# Nanobody mutants against a Lactobacillus acylphosphatase

Target, acylphosphatase from Lactobacillus johnsonii: MKTVTMRVTGLVQGVGFRWTTQMIAQELGITGTVKNNPDGSVSIVAQGDELPLEHFIKKIKASPSVAAHVDHVDLKIIPNTEKFTRFSVVY

Starting nanobody (VHH): QLQLVESGGGLVQAGGSMRLSCAASGSIIGYLMGWHRQAPGKQRELVAAILGRYTLYDDSVKGRFTISRDNTKNTVYLQMNSLKVEDTAVYYCARIDTGRGGDIIYWGQGTQVTVSS

The two are predicted to dock like this:
Amino acid sequence: MKTVTMRVTGLVQGVGFRWTTQMIAQELGITGTVKNNPDGSVSIVAQGDELPLEHFIKKIKASPSVAAHVDHVDLKIIPNTEKFTRFSVVY
Amino acid sequence: QLQLVESGGGLVQAGGSMRLSCAASGSIIGYLMGWHRQAPGKQRELVAAILGRYTLYDDSVKGRFTISRDNTKNTVYLQMNSLKVEDTAVYYCARIDTGRGGDIIYWGQGTQVTVSS
């Protein structure tokens, strides 16, 4: 089990990106959070087993919906200090 | 002006199945659509949502309920299997318009589902 953070830039707010991210996470068994940042980027915390987590990251990088366009993902692996039981939109 | 009209509710025995329909007055293509429910004395809660080919389910219904859509009929469906007494609620169709600050939800009038033991 790994935990990553992802700061996603591009056309990613107001386009259903947080909902699509949550839907992909549930499909893959990924837990964590997603939120809009004031600067127009989106922050994701994603926790799961290595292979499902790699699939999640790949799907996010590929722009998960027609309306969204992902320009860059700043990805960091962080310690498993918090356990997530679901994937939630936070504010 | 968007209108959402739910149908298909009623009385069903526990363990049974029921399919709800939601007819939209306009195109649902590209919109986030959902089903919510409200049991007596409880808050309205999300049951399932669909955006394109992606779906999301509340943990209490995952594996028993299936959300789907027919874009040519502008209709969203909720197939409910293995129904339990605790599934008793008014079920609402919704279009969820996402924004930067929050969501705006357009509700239908609701359809009653009653599951008897």

The site centred on a target helix running from Arg18 to Glu27. Its Trp19 was surrounded by binder Leu32, Leu46, Ala49, Leu56, Ile96 and Thr98 (numbered sequentially, not by an antibody scheme) and hydrogen-bonded to binder Asp103. The binder's CDR2 covered target Met23 and its neighbours, while the CDR3 backbone bonded to target Arg18 and Asn36.

All structures and outcomes here were predicted by computation, and none was tested experimentally. Each mutant was made from the working design, the best nanobody up to that point.

## 1. Position 56

Changing leucine 56 to serine in CDR2 was predicted to make binding worse. Leucine had touched target Trp19, Gln22, Met23 and Gln26, whereas the mutant could not be placed reliably. A small polar side chain probably could not cover that stretch of helix.

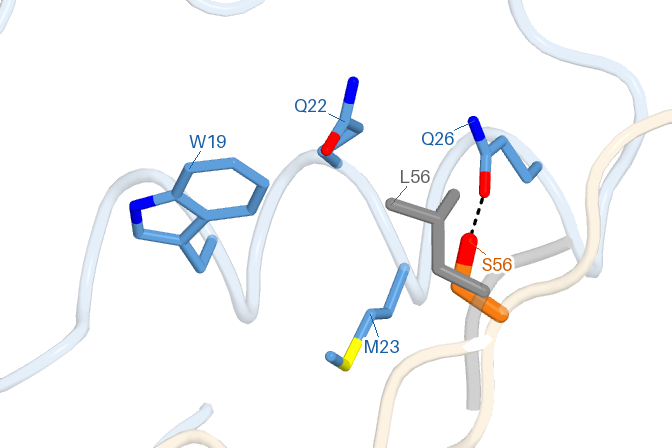
Leucine 56 (old side chain, gray) to serine (new, orange), with target Trp19, Gln22, Met23 and Gln26 in blue. Only one of the repeated predictions is pictured each time, with dashes for its possible hydrogen bonds; only those that persist from model to model count as bonds in the text.

## 2. Positions 51 and 99

Leucine 51 to tryptophan, together with glycine 99 to tryptophan, came out far behind in the prediction. Leu51 had rested on target Met23, and the Gly99 backbone had bonded to target Arg18. No dependable pose remained. Crowding was plausible, but neither tryptophan could be blamed individually.

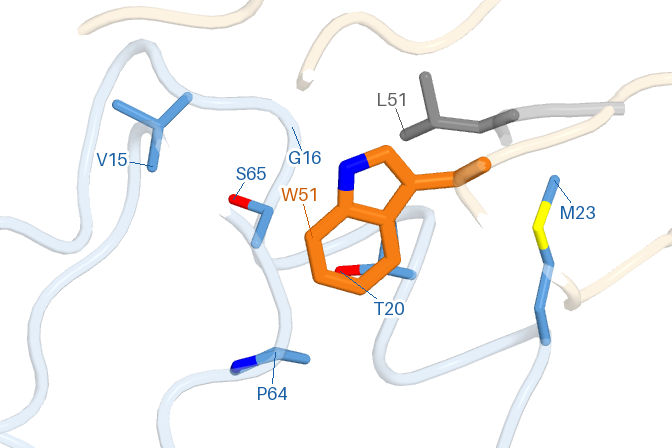
Leucine 51 to tryptophan, near target Gly16, Thr20 and Met23.

## 3. Position 54

The tyrosine 54 to valine mutant was inferior by the score. This CDR2 tyrosine had lain against target Thr20, Met23 and Ile24 and hydrogen-bonded to the backbone of target Pro64. Valine has neither the ring nor the hydroxyl, which may explain the mutant's uncertain placement.

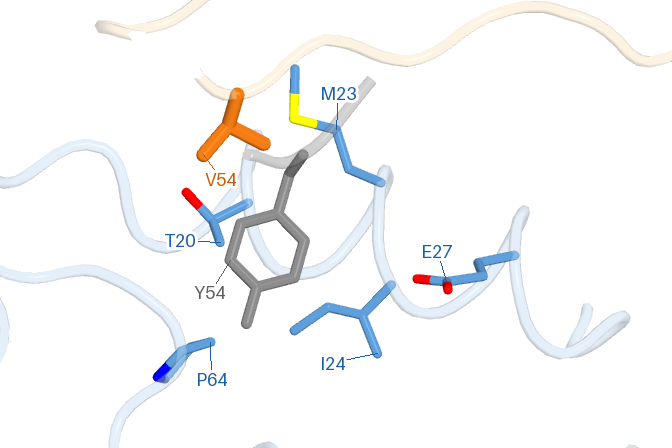
Tyrosine 54 to valine, with target Thr20, Met23, Ile24 and Pro64.

## 4. Position 57

Tyrosine 57 to arginine came out about level in the prediction and was not kept. Both residues bonded to target Gln26 through their backbone, so the side chain probably mattered little. Elsewhere, binder Arg53 now sat near target Lys59, another positive charge.

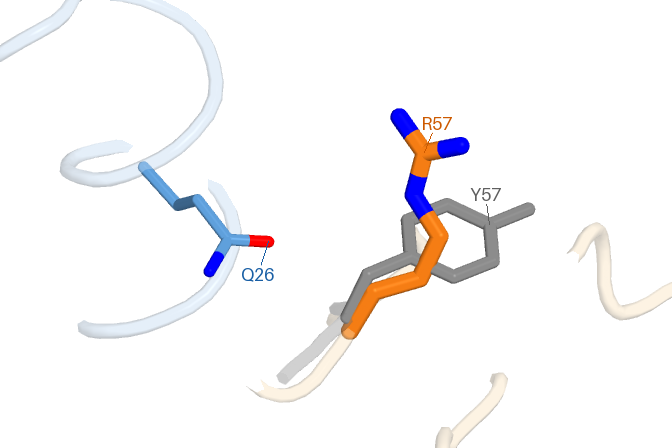
Tyrosine 57 to arginine, beside target Gln26.

## 5. Position 99

With glycine 99 changed to threonine in CDR3, the nanobody was predicted to bind better and became the working design. The backbone bond to target Arg18 persisted, and binder Arg53 approached the like-charged target Lys59. These contacts did not explain the gain, though threonine may have stiffened the loop.

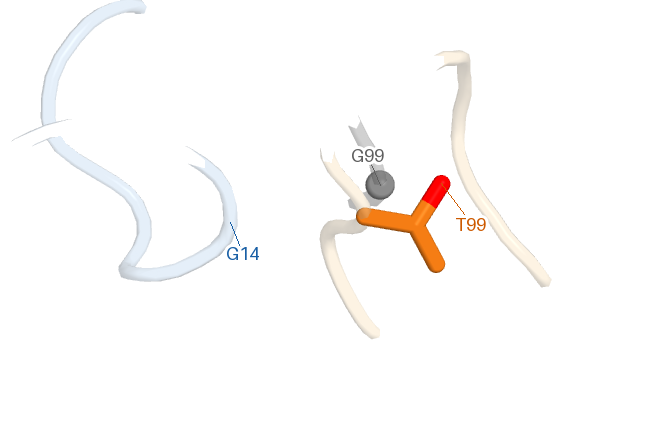
Glycine 99 to threonine, beside target Gly14.

## 6. Position 32

Leucine 32 to histidine in CDR1 was far inferior by the score. Leucine had helped enclose target Trp19, and the mutant had no convincing pose. A polar imidazole probably suited this hydrophobic enclosure poorly.

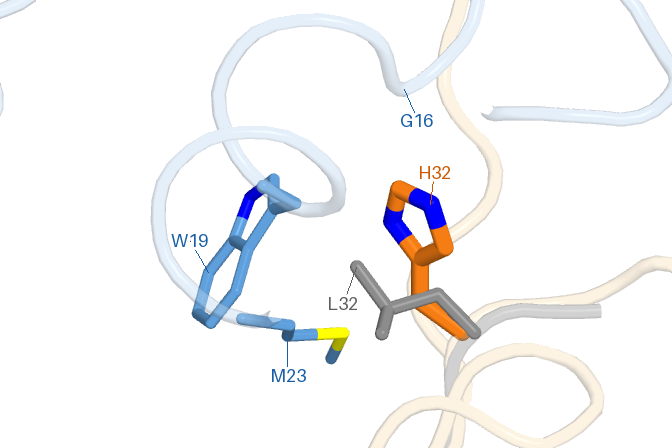
Leucine 32 to histidine, laid onto the earlier design's pose, with target Gly16, Trp19 and Met23.

## 7. Positions 32 and 53

Pairing leucine 32 to histidine with arginine 53 to glutamine left the mutant far behind in the prediction. Glutamine removed the positive charge near target Lys59, but the complex again could not be modelled confidently. Any relief apparently failed to offset the loss of leucine against target Trp19.

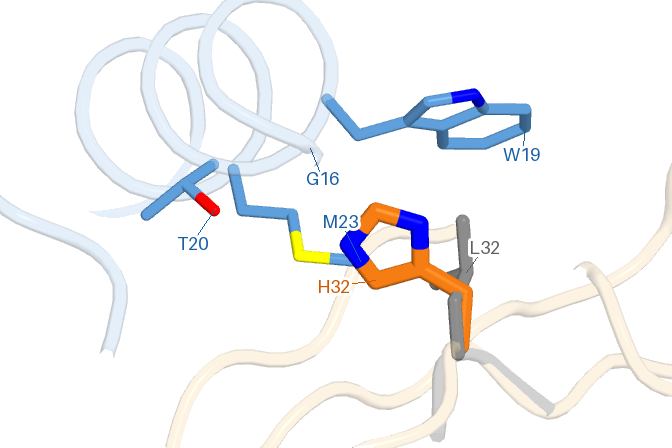
Leucine 32 to histidine, overlaid on the earlier design's pose, with target Gly16, Trp19, Thr20 and Met23.

## 8. Positions 53 and 54

A mutant combining arginine 53 to glutamine and tyrosine 54 to valine was predicted to bind far worse. It gave up both the charge near target Lys59 and the ring on target Thr20, Met23 and Ile24, and its pose was unresolved. Valine had already hurt in the starting design, but glutamine's share was not isolated.

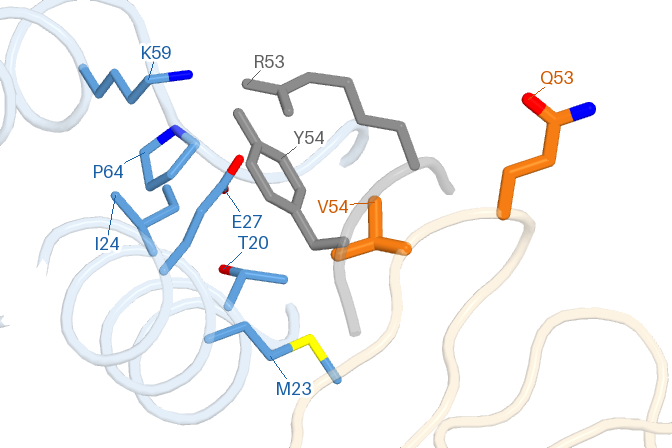
Arginine 53 to glutamine and tyrosine 54 to valine, with target Thr20, Met23, Ile24 and Lys59.

## 9. Positions 32 and 52

Leucine 32 to valine with glycine 52 to glutamate came out ahead in the prediction, and both mutations were carried forward. Val32 kept a hydrophobic contact with target Trp19. Where glycine had made no steady contact, Glu52 lay against target loop residues Ser65 and Val66 and hydrogen-bonded to the Val66 backbone.

Binder Leu51 also reached target Thr20, binder Tyr54 touched target Pro64 and bonded to its backbone, and binder Arg53 no longer sat near target Lys59. The added loop contacts offered a plausible explanation, although neither mutation was tested alone.

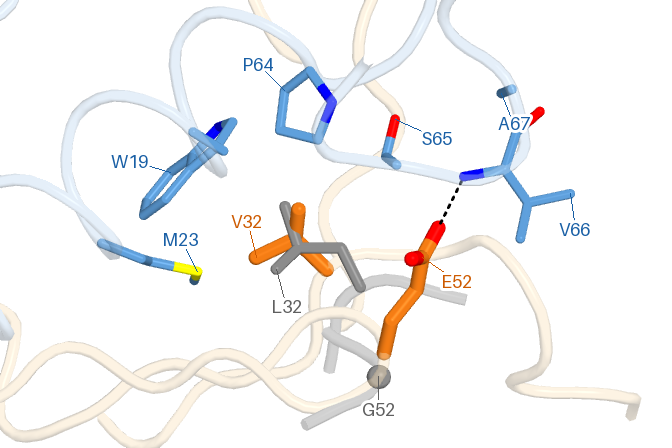
Leucine 32 to valine and glycine 52 to glutamate, with target Trp19, Met23 and Pro64 through Ala67.

## 10. Position 51

Leucine 51 to phenylalanine was superior by the score and entered the working design. The ring kept target Met23 and exchanged target Thr20 for Gly16, while binder Glu52 gained a bond to the backbone of target Ala67. Glycine leaves its backbone exposed, which may have suited a flat ring.

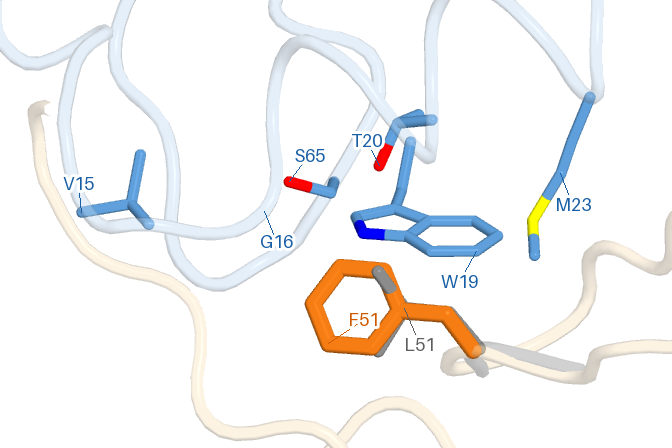
Leucine 51 to phenylalanine, among target Gly16, Thr20 and Met23.

## 11. Position 51

Mutating phenylalanine 51 to serine put the nanobody far behind in the prediction. Serine still touched target Met23 but not Gly16. Binder Glu52 lost target Ser65 and its bond to Ala67, and binder Tyr54 lost its bond to target Pro64, suggesting that the ring had also supported its neighbours.

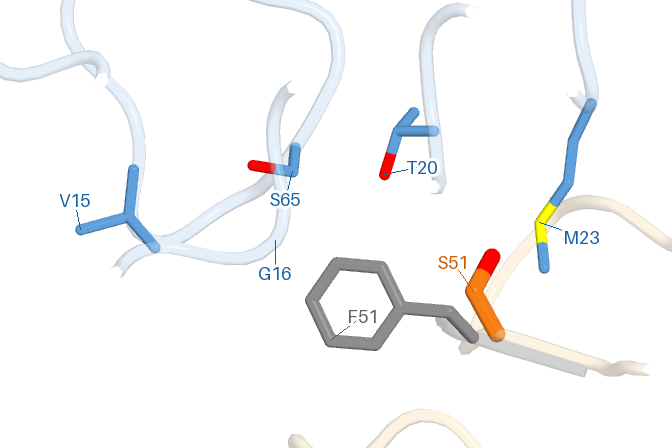
Phenylalanine 51 to serine, with target Gly16, Met23 and Ser65.

## 12. Position 52

The glutamate 52 to aspartate mutant was predicted to bind worse. Aspartate only grazed target Val66, without the bonds to the loop backbone, and binder Lys62 lost contact with target Gln26. The charge was unchanged, so the shorter reach was the likely cause.

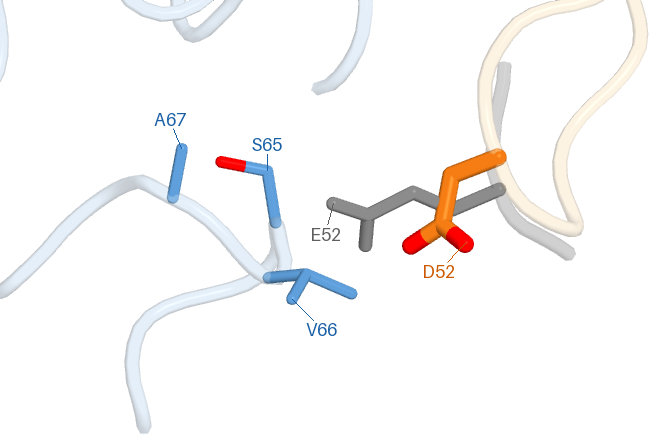
Glutamate 52 to aspartate, beside target Ser65, Val66 and Ala67.

## 13. Position 52

Glutamate 52 to asparagine proved far inferior by the score. Asparagine merely brushed target Ser65 and made neither loop bond. Binder Tyr54 also lost its packing against target Pro64, and binder Gly101 its backbone bond to target Arg18. Being both shorter and neutral probably made asparagine a poor partner for the loop's backbone NH groups.

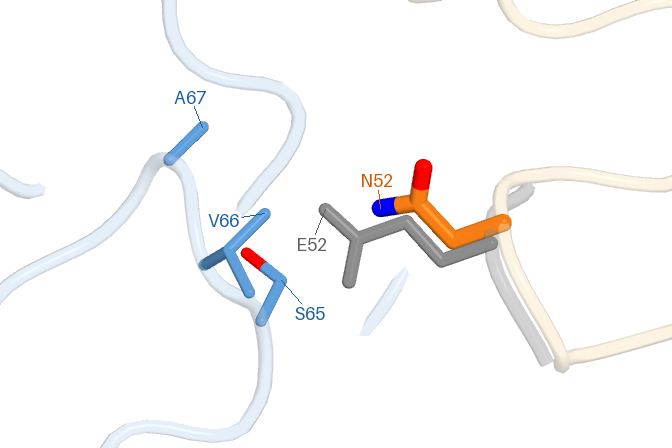
Glutamate 52 to asparagine, near target Ser65, Val66 and Ala67.

## 14. Position 56

Changing leucine 56 to threonine was predicted to make binding far worse. Leucine's contacts with target Trp19, Gln22, Met23 and Gln26 gave way to an uncertain pose. As with serine, a shorter, hydroxyl-bearing side chain seemed unable to replace its hydrophobic surface.

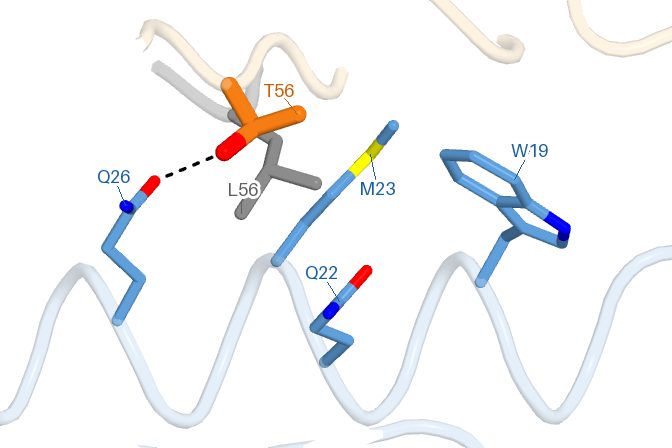
Leucine 56 to threonine, with target Trp19, Gln22, Met23 and Gln26.

## 15. Position 52

Glutamate 52 to phenylalanine came out behind in the prediction. The ring rested on target Val66, but the Ser65 contact and the loop hydrogen bonds disappeared, as did the bond from binder Gly101 to target Arg18. Hydrophobic contact apparently could not stand in for the carboxylate.

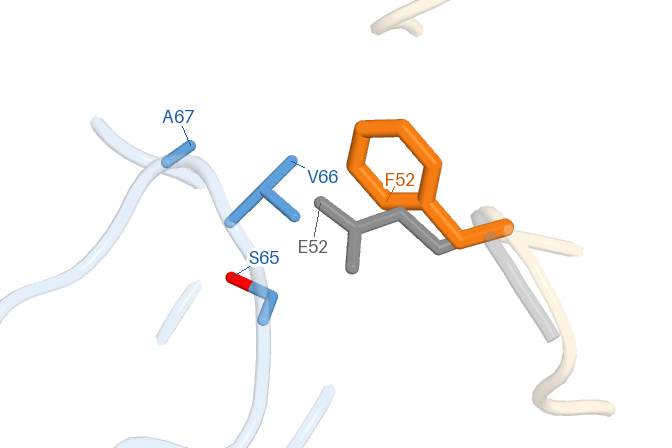
Glutamate 52 to phenylalanine, with target Ser65, Val66 and Ala67.

## 16. Position 49

The alanine 49 to tyrosine mutant was far inferior by the score. Tyrosine still touched target Trp19, but binder Leu46 and Leu56 no longer did, and binder Glu52 lost its bond to target Ala67. A new bond from binder Asp103 to target Tyr91 did not compensate. The larger side chain probably wedged open the pocket around the tryptophan.

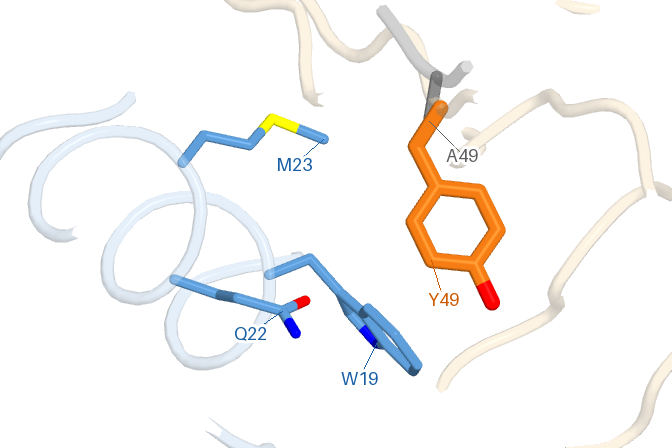
Alanine 49 to tyrosine, beside target Trp19, Gln22 and Met23.

## 17. Positions 49 and 52

Alanine 49 to methionine plus glutamate 52 to isoleucine fell far behind in the prediction. No trustworthy pose emerged. Methionine added bulk where alanine had met target Trp19, and isoleucine's side chain could not hydrogen-bond to target Val66 or Ala67. Either or both could have been responsible.

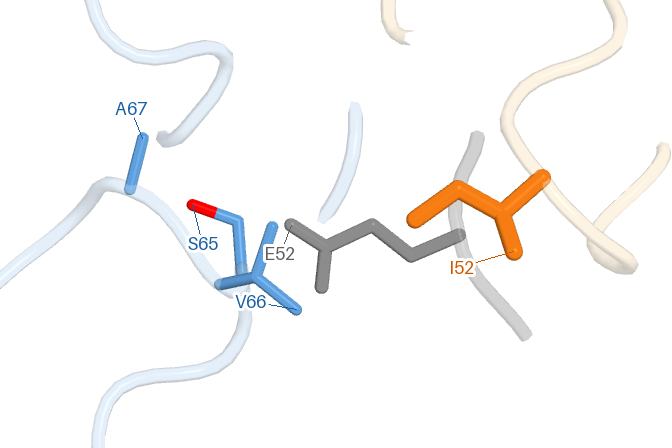
Glutamate 52 to isoleucine, near target Ser65, Val66 and Ala67.

## 18. Positions 50 and 51

With isoleucine 50 changed to valine and phenylalanine 51 to tyrosine, the nanobody was predicted to bind worse. Both residues at position 50 only skimmed target Met23. Tyr51 kept target Met23 but lost Gly16, and binder Glu52 lost its bond to target Ala67. The hydroxyl may have displaced the ring, though an effect of Val50 could not be excluded.

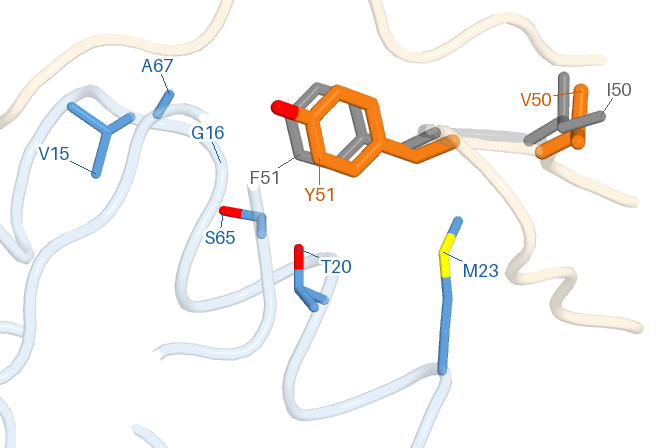
Isoleucine 50 to valine and phenylalanine 51 to tyrosine, with target Gly16, Met23 and Ala67.

## The final design and what the target wants

Mutant 10 was the best overall, far ahead of the start in the prediction and with a confidently modelled interface. It carried leucine 32 to valine, leucine 51 to phenylalanine, glycine 52 to glutamate and glycine 99 to threonine.

Final sequence: QLQLVESGGGLVQAGGSMRLSCAASGSIIGYVMGWHRQAPGKQRELVAAIFERYTLYDDSVKGRFTISRDNTKNTVYLQMNSLKVEDTAVYYCARIDTTRGGDIIYWGQGTQVTVSS

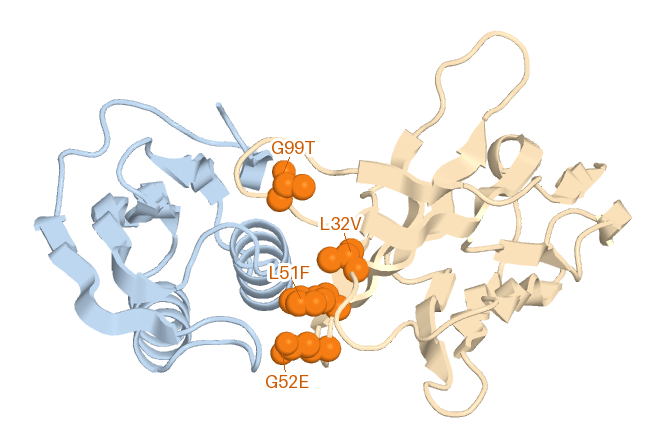
The final complex, with the target pale blue, the binder pale orange and side chains that differ from the start as orange spheres.

The predictions favored a snug hydrophobic pocket around target Trp19, with an aliphatic residue at binder position 32, a small alanine at 49 and leucine at 56. Around target Met23 they favored aromatic rings, with binder Phe51 reaching target Gly16 and binder Tyr54 reaching target Pro64. At binder position 52 they preferred glutamate, whose length and carboxylate appeared to suit the backbone of target Val66 and Ala67. CDR3 supplied hydrogen bonds to target Gly16, Arg18, Trp19 and Asn36, with threonine preferred over glycine at binder position 99.

On the binder, the predictions argued against histidine at 32, bulk at 49, small polar residues at 51 or 56, loss of the ring at 54, and shorter or hydrophobic replacements for Glu52.